# Minibinder mutations against chromophore lyase CpcS/CpeS

The target is chromophore lyase CpcS/CpeS from Limnothrix.

Target sequence: MSTIAEFLEKCVGKWFSQRTGHNLTDRKSVLGKGDLWMETLTADAPEAIALCQKYGADPQAIAAGLKMRWEAITASPNKELGSSVLLALAPDPSGAGPLLATPGSNGQPQPGRYSFGSDGALWITLPVEGGWIEERIWFASDNLRFRSSTTTRSGGPTFASFCSEIRMGVTPPKA

Starting binder sequence: NREAFERIISLGREFEKKIKDPDYRLAFRSQLDYLEELYEEFGDFEISKPEYLSFFSFMGNEESKKVVEAAKKIIEEQ

The predicted pose of the binder on its target:
């Protein structure tokens, strides 16, 4: 069983990400790809302290942090850039605990949660406007990561996505 | 519709067998497995031509270009 700190350390690196996303309301699919950079974030980092302040959380409760930056290529001709911070707070004896994420534009943020399945996958739940996101993250190898996500709102699931992510620096297969 | 979907999956499975890197192959296989699971649970989804081509351009080699062209033809037949 990995700790949250050990799991997030495995996330560190530059990743080539391919995503299939599906709007379950209008039954349309979006496929995309892009680069994702992940690095650990210490509890004394300015971004970590700022996020704790937003949630009213004690920075001394931080067990592990992750800073993410991405450059996404969608069907649109414009590249999409973004960044986000995740802070896992102190785990309980089961290894689960609160999760703080860069909030959206509205309201007072509510923390999410993280936990581990019996297979070692990381499960996260993040509140969003009108619902929540549930995401499962696991490694098939040191260089291959998967993420499966579902957004649920009052009428049921509204979006589903799957990401396969390969650590950069590995030569692509030749024809 | 279901027939076109099954043809696209079959095309993808043939391409999967040609991927030599085991991590890339499993990544591609897992994407195909997910699409089949999603289809079985929720039925047909509208996939535009640009999004479909992006899926098959995963590795950017000559073989993937052939797969993209074959997939484009299947979609256009719908």
């Amino acid at each position: 069983m990995s700790t949250i700190a050990e799991f997030l350390e495995k996330c560190v690196g530059k990743w080539f990400s391919q995503r299939t996303g599906h709007n379950l309301t209008d039954r349309k699919s979006v496929l995309g790809k892009g680069d994702l950079w992940m690095e650990t974030l210490t509890a004394d980092a300015p971004e970590a302290i700022a996020l704790c302040q937003k949630y009213g959380a004690d920075p001394q409760a931080i067990a592990a942090g992750l800073k993410m930056r991405w450059e996404a290529i969608t069907a649109s001709p414009n590249k999409e850039l973004g960044s986000s911070v995740l802070l896992a707070l102190a785990p309980d004896p089961s290894g689960a605990g609160p999760l703080l994420a860069t909030p959206g534009s509205n309201g007072q943020p509510q923390p999410g949660r993280y936990s581990f399945g019996s297979d070692g996958a990381l499960w996260i739940t993040l509140p969003v406007e009108g619902g929540w996101i549930e995401e499962r993250i696991w490694f098939a190898s040191d260089n291959l990561r998967f993420r499966s996500s579902t957004t649920t709102r009052s009428g049921g699931p509204t979006f589903a996505s799957f990401c396969s992510e390969i650590r950069m620096g590995v030569t692509p297969p030749k024809a | 519709n279901r027939e076109a979907f099954e043809r696209i999956i079959s095309l993808g499975r043939e391409f999967e067998k040609k991927i030599k890197d085991p991590d890339y192959r499993l990544a591609f296989r897992s994407q195909l497995d997910y699409l089949e699971e999603l289809y079985e649970e929720f039925g047909d989804f509208e996939i535009s031509k640009p999004e479909y081509l992006s899926f098959f351009s995963f590795m950017g080699n000559e073989e993937s270009k052939k797969v993209v062209e074959a997939a484009k033809k299947i979609i256009e037949e719908q």

All structures here are predictions, and every outcome is computed from them rather than measured.

## F42M, E46Y, E51V

What do F42M in helix 2, E46Y in the following loop and E51V in helix 3 do to the starting binder?

Result: Predicted affinity is lower, and the mutations are dropped. Met42 still meets target Leu24 but loses the backbone hydrogen bond to Arg27, while Tyr46 preserves the loop's backbone pairing. Glu51 reaches target Val30, Leu31 and Ala75, whereas the shorter valine reaches only Leu31.

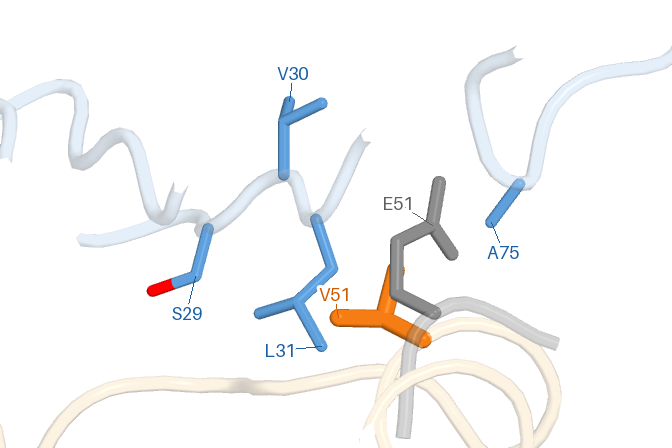
E51V beside target Val30, Leu31 and Ala75, with the old side chain gray, the new one orange and target residues blue. Each close-up shows one of several predicted models, with close polar atoms joined by dashes; some don't hold up in repeat predictions, and the text doesn't count them.

## D23Y, Y24F, L26R

How does helix 2 respond to D23Y, Y24F and L26R?

Result: The modelled interaction gets much weaker, so the starting design stays. In that design, Asp23 hydrogen-bonds to target Ser141, Tyr24 lies against Ile166, Pro172 and Pro173, and Leu26 meets Leu144. The variant cannot be placed reliably. Added bulk and charge may suit this largely nonpolar patch poorly.

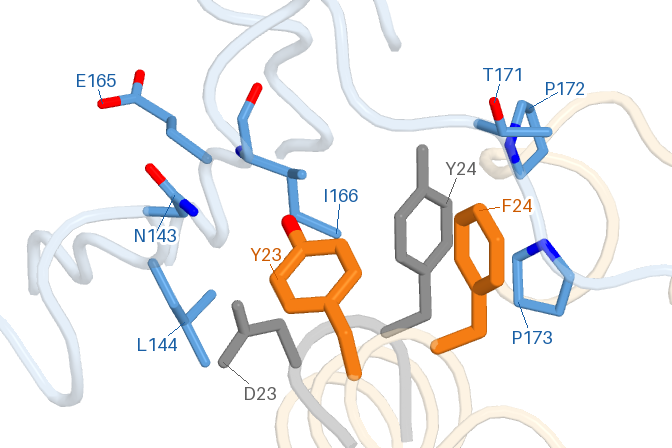
D23Y and Y24F overlaid on the earlier pose, near target Leu144, Ile166 and Pro173.

## Y24W, Y34F, F45G

What follows from Y24W and Y34F in helix 2, with F45G in the loop?

Result: Predicted affinity falls below that of the starting design, which is retained. Trp24 trades the target prolines for Phe16. Without a hydroxyl, Phe34 loses the hydrogen bond to target Ser161. Gly45 gives up a ring that rests against target His22, Leu24, Arg27 and Lys28, probably leaving that surface poorly covered.

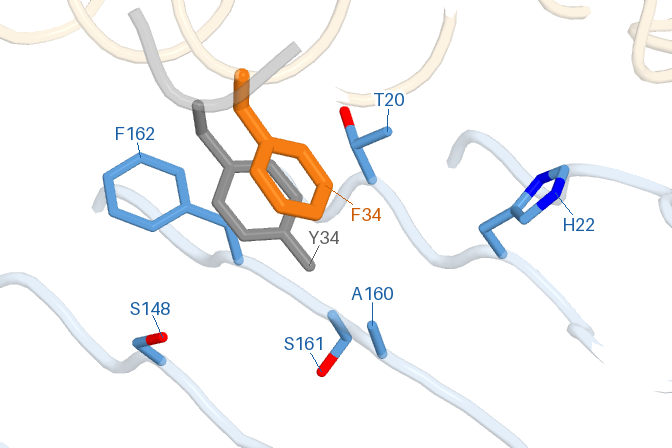
Y34F among target Thr20, His22, Ser161 and Phe162.

## F42P, D44P, E51R

How does the binder fare with F42P in helix 2, D44P in the loop and E51R in helix 3?

Result: This design has far lower predicted affinity and is set aside. Pro44 meets target Arg27, and Arg51 lies along Ser29, Val30 and Leu31, but Pro42 loses its hold on Leu24 and Arg27. Proline lacks a backbone amide hydrogen and may distort the helix there.

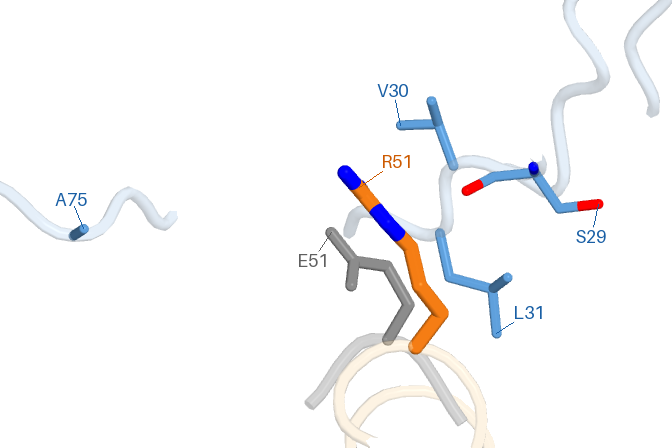
E51R next to target Ser29, Val30 and Leu31.

## Q31L, E46P, F55Y

What happens with Q31L in helix 2, E46P in the loop and F55Y in helix 3?

Result: A much weaker modelled interaction leaves the starting design in place. Leu31 cannot make glutamine's hydrogen bonds to target Gln18, Thr20 and Ser164, and Pro46 loses the backbone pairing with Arg27 and Ser29. These losses seem to outweigh Tyr55's new bonds to the target backbone at Gln18, Arg19 and Gly32.

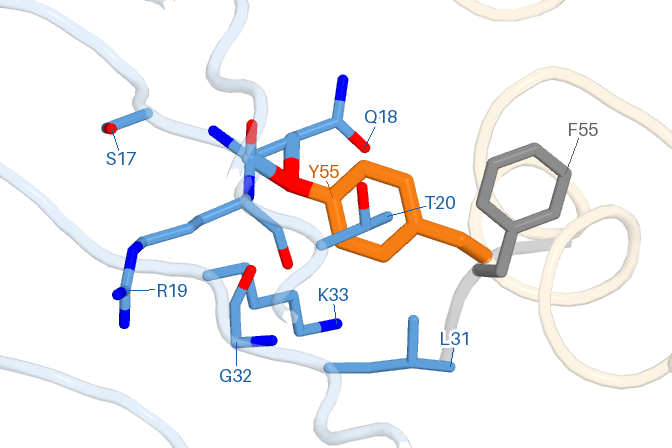
F55Y near target Gln18, Arg19, Leu31 and Gly32.

## Y34T, L38A, F58M

What is the effect of Y34T and L38A in helix 2, plus F58M after helix 3?

Result: Predicted affinity is far lower, and nothing carries forward. The variant has no dependable placement. Its smaller side chains probably cannot replace Tyr34 and Leu38 around target His22, and it also lacks the Phe58 ring that meets target Phe16, Gln18 and Ile166.

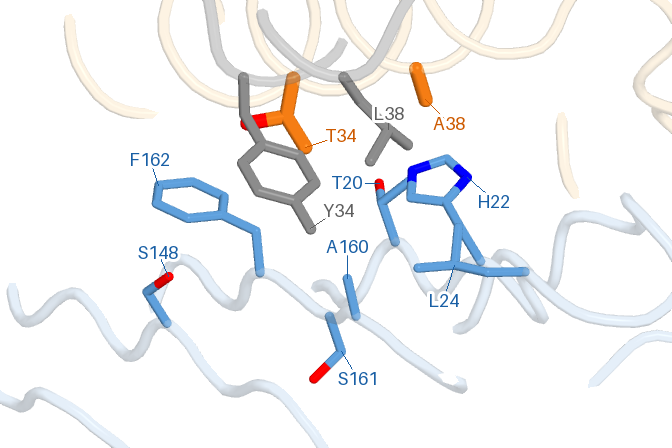
Y34T and L38A with target His22, Ser161 and Phe162.

## D23S, F45T, Y52L

Where do D23S in helix 2, F45T in the loop and Y52L in helix 3 lead?

Result: The modelled interaction gets weaker, so the starting design remains. Ser23 loses the hydrogen bond to target Ser141. Thr45 gains one to target Ser29 but gives up Leu24, Arg27 and Lys28, suggesting that broad coverage matters here. Binder position 52 only grazes target Leu31 either way.

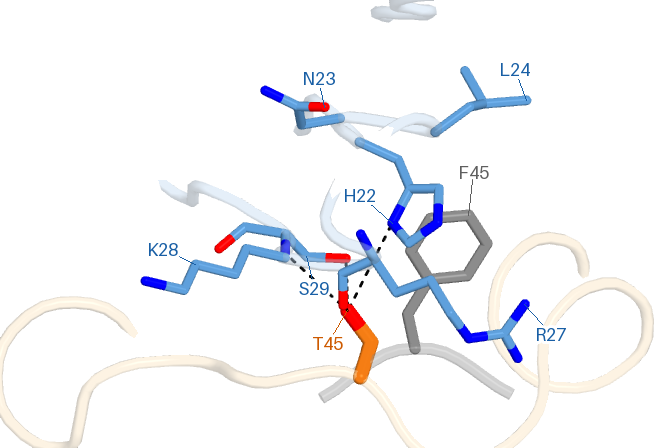
F45T beside target His22, Leu24, Arg27 and Ser29.

## I47V, S57T, E63D

What comes of the conservative mutations I47V in the loop, S57T in helix 3 and E63D in helix 4?

Result: They lower predicted affinity and are discarded. Val47 loses a faint contact with target Ser29, and Thr57 loses serine's hydrogen bond to Lys33, perhaps because branching redirects the hydroxyl. Binder position 63 has no lasting target contact in either form.

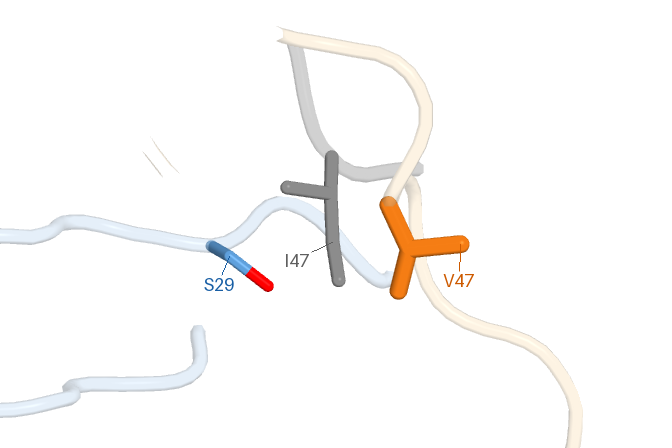
I47V near target Ser29.

## L26Y, Y34M, F42Y

How do L26Y, Y34M and F42Y, all in helix 2, compare with the starting design?

Result: The modelled interaction becomes far weaker, and the set is dropped. The original side chains meet target Leu144, Phe162 and Leu24, respectively. Losing Tyr34's ring and hydroxyl could contribute, but the variant's placement is too uncertain to show a cause.

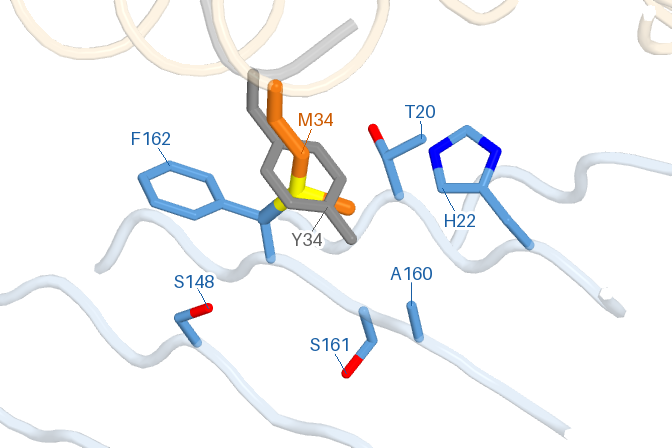
Y34M among target His22, Ser161 and Phe162.

## S30A, Q31H, E51G

What changes with S30A and Q31H in helix 2 and E51G in helix 3?

Result: Predicted affinity is higher, making this the best design so far. Ala30 keeps serine's contacts with target Phe146 and Phe162, and its methyl group may suit those rings better. His31 lies against target Phe162, Cys163 and Ser164, retaining only the Ser164 hydrogen bond. Gly51 sheds most of glutamate's contacts. No single mutation can be credited.

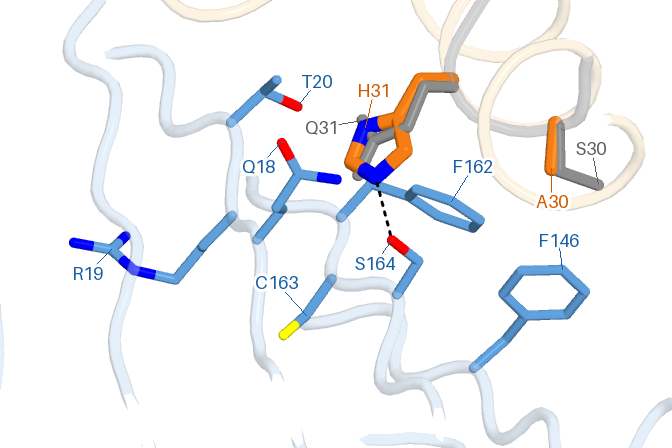
Q31H and S30A with target Phe146, Phe162, Cys163 and Ser164.

## A27M, L38H, E46W

What if this design takes A27M and L38H in helix 2 and E46W in the loop?

Result: Predicted affinity is about the same, and the mutations are not kept. The binder shifts, with Met27 settling more closely against target Leu144 and Ser164. His38 loses target His22, while Trp46 picks it up and forfeits backbone pairing with Arg27. Binder Asp44 gains a salt bridge to that arginine, so gains and losses may cancel.

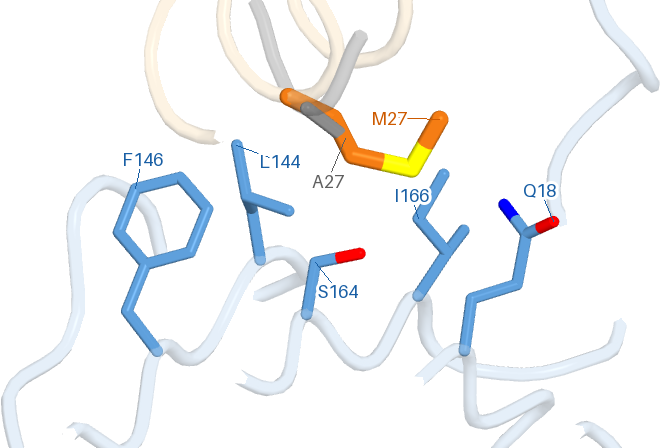
A27M near target Leu144, Phe146 and Ser164.

## Y24E, L38N, F55D

How do Y24E and L38N in helix 2 and F55D in helix 3 affect the interface?

Result: The modelled interaction is much weaker than in the best design so far, which stands. No reliable binding arrangement emerges. The replaced residues touch target Ile166, His22 and, lightly, Leu31. Carboxylates are probably costly to bury against isoleucine and leucine.

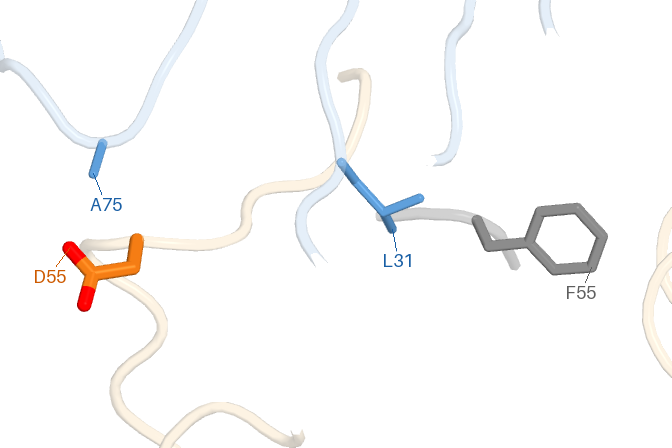
F55D superimposed on the earlier pose, beside target Leu31 and Ala75.

## D44P, P50E, S54Y

What do D44P in the loop and P50E and S54Y in helix 3 bring?

Result: The modelled interaction gets stronger, and all three carry forward. Where Ser54 only skims the target, Tyr54 spreads over Lys33, Ile73, Thr74 and Ala75 and hydrogen-bonds to Thr74's backbone. That added surface plausibly helps, though it is not tested alone. Glu50 brushes target Ala75, and Pro44 loses a backbone bond to Arg27. Binder Ile47 also gains contact with target Ser29 and Leu31.

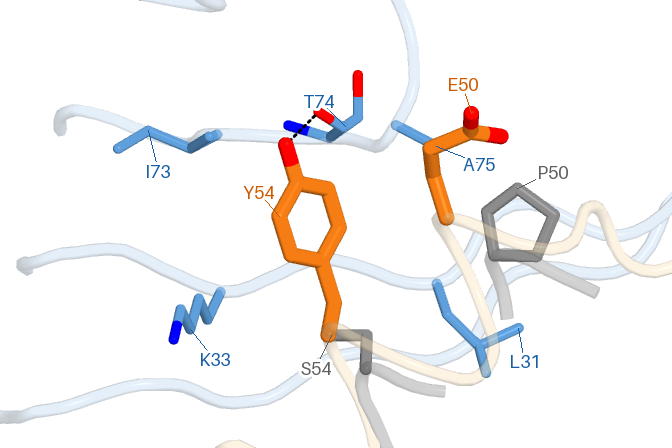
S54Y and P50E with target Lys33, Ile73, Thr74 and Ala75.

## Y34D, F45L, F58M

How does the updated binder respond to Y34D in helix 2 and the loop mutations F45L and F58M?

Result: Its predicted affinity is lower, so these are left out. Asp34 keeps target Phe162 but loses Ser161. Leu45 holds target His22 and Arg27 without reaching Leu24 or Lys28, and Met58 still meets Gln18. Reduced coverage is a likely explanation.

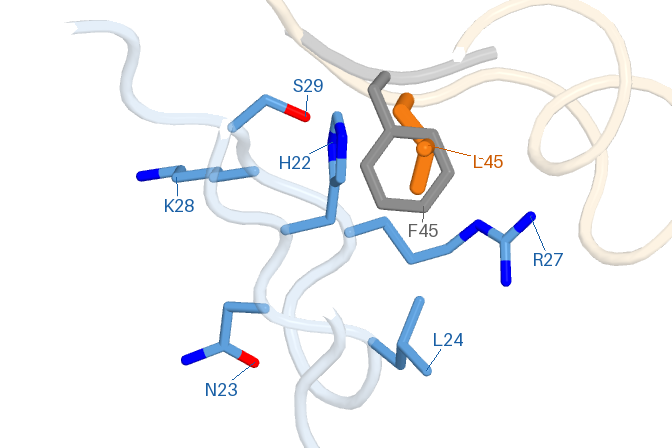
F45L beside target His22, Leu24, Arg27 and Lys28.

## L38M, F42Y, L53A

What happens when L38M and F42Y in helix 2 join L53A in helix 3?

Result: Higher predicted affinity makes this the best design so far. Met38 still meets target His22, Tyr42 retains Leu24 and the backbone bond to Arg27, and binder position 53 stays off the interface. These unchanged contacts do not explain the gain. Helix 2 may sit more snugly, since binder His31 and Tyr34 both now engage target Thr20.

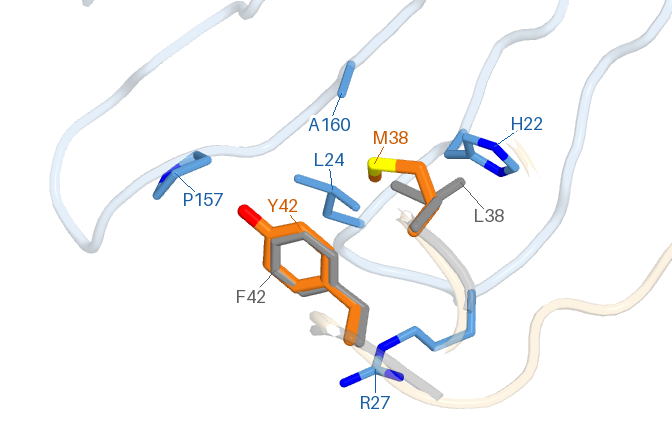
F42Y and L38M near target His22, Leu24 and Arg27.

## Y34D, F58M, A71V

What do Y34D and F58M do in this background, alongside A71V in helix 4?

Result: The modelled interaction is essentially unchanged, and the best design so far stays. Asp34 gives up target Thr20 and Ser161 but hydrogen-bonds to His22, which may compensate. Met58 makes only glancing contacts, and Val71 makes no lasting ones. This hints that F45L hurt the earlier design containing Y34D and F58M, although the backgrounds differ.

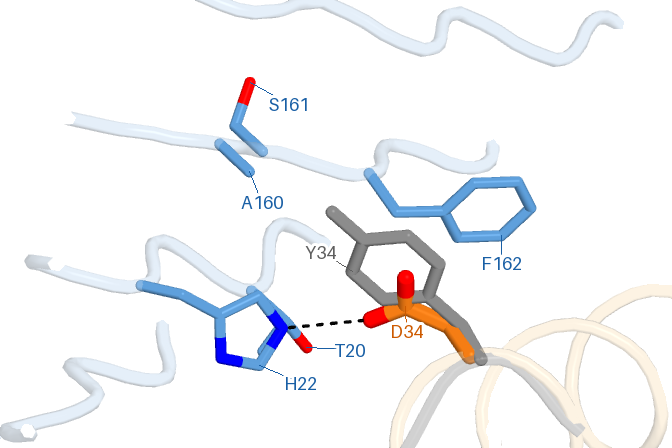
Y34D among target Thr20, His22, Ser161 and Phe162.

## M38Y, E46N, E50D

How do M38Y in helix 2, E46N in the loop and E50D in helix 3 turn out?

Result: Predicted affinity is much lower, and none is adopted. Tyr38 reaches target Leu24 as well as His22, while binder Phe45 loses Leu24 and Arg27, so the new ring may crowd the loop. Asn46 keeps the backbone pairing but loses target Lys28. Asp50 loses a light touch on target Ala75, and binder Tyr54 slips off Ile73.

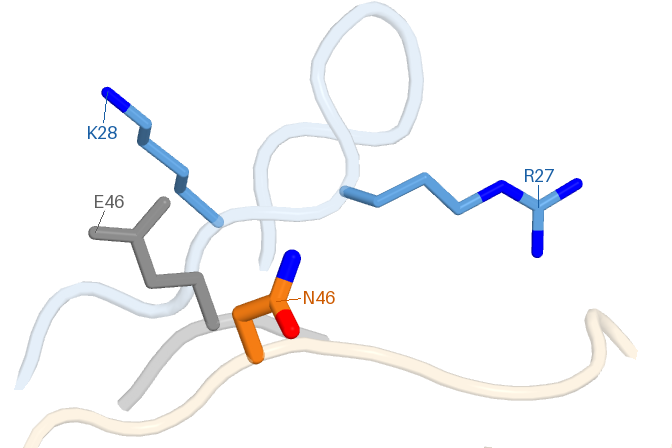
E46N next to target Arg27 and Lys28.

## S30A, Q31H, L38M, F42Y, D44P, P50E, E51G, L53A and S54Y together

Which design is best overall?

It is the one carrying these nine mutations, with a confidently modelled interface and far higher predicted affinity than the start.

Final binder sequence: NREAFERIISLGREFEKKIKDPDYRLAFRAHLDYLEEMYEEYGPFEISKEGYAYFFSFMGNEESKKVVEAAKKIIEEQ

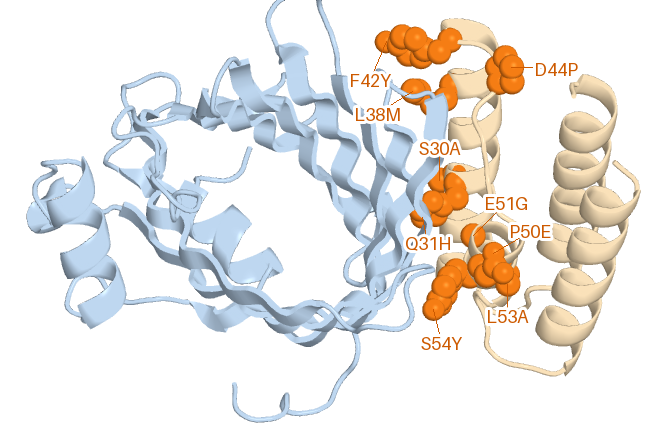
The final complex, with the target pale blue, the binder pale orange and side chains that differ from the start as orange spheres.

What does this target want from a binder?

Because mutations come in groups, preferences at single positions are inferences. The predictions favor a helix laid across the target's strands, with a small Ala30 against target Phe146 and Phe162 and a polar His31 bonding to Gln18, Thr20 and Ser164. At one end, binder Asp23 bonds to target Ser141, while Tyr24 and Leu26 cover the nonpolar Ile166 and Leu144. At the other, binder Tyr34, Met38 and Tyr42 offer broad or flexible surfaces to target His22 and Leu24. Aspartate at binder position 34 is tolerated in one setting, where it bonds to His22.

Beyond that helix, the models favor an aromatic Phe45 and a backbone at position 46 that pairs with target Arg27 and Ser29. They also favor a large Tyr54 reaching target Ile73 through Ala75, a nonpolar Phe55 on Leu31, and a Ser57 hydroxyl bonding to Lys33.

Designs fare worse in the predictions when they include a smaller side chain at binder position 45, proline at 42 or 46, tyrosine at 38, leucine at 31, or charges at 24, 26 or 55. Context matters, however: D44P and F42Y each appear both in a design with much lower predicted affinity and in the best one.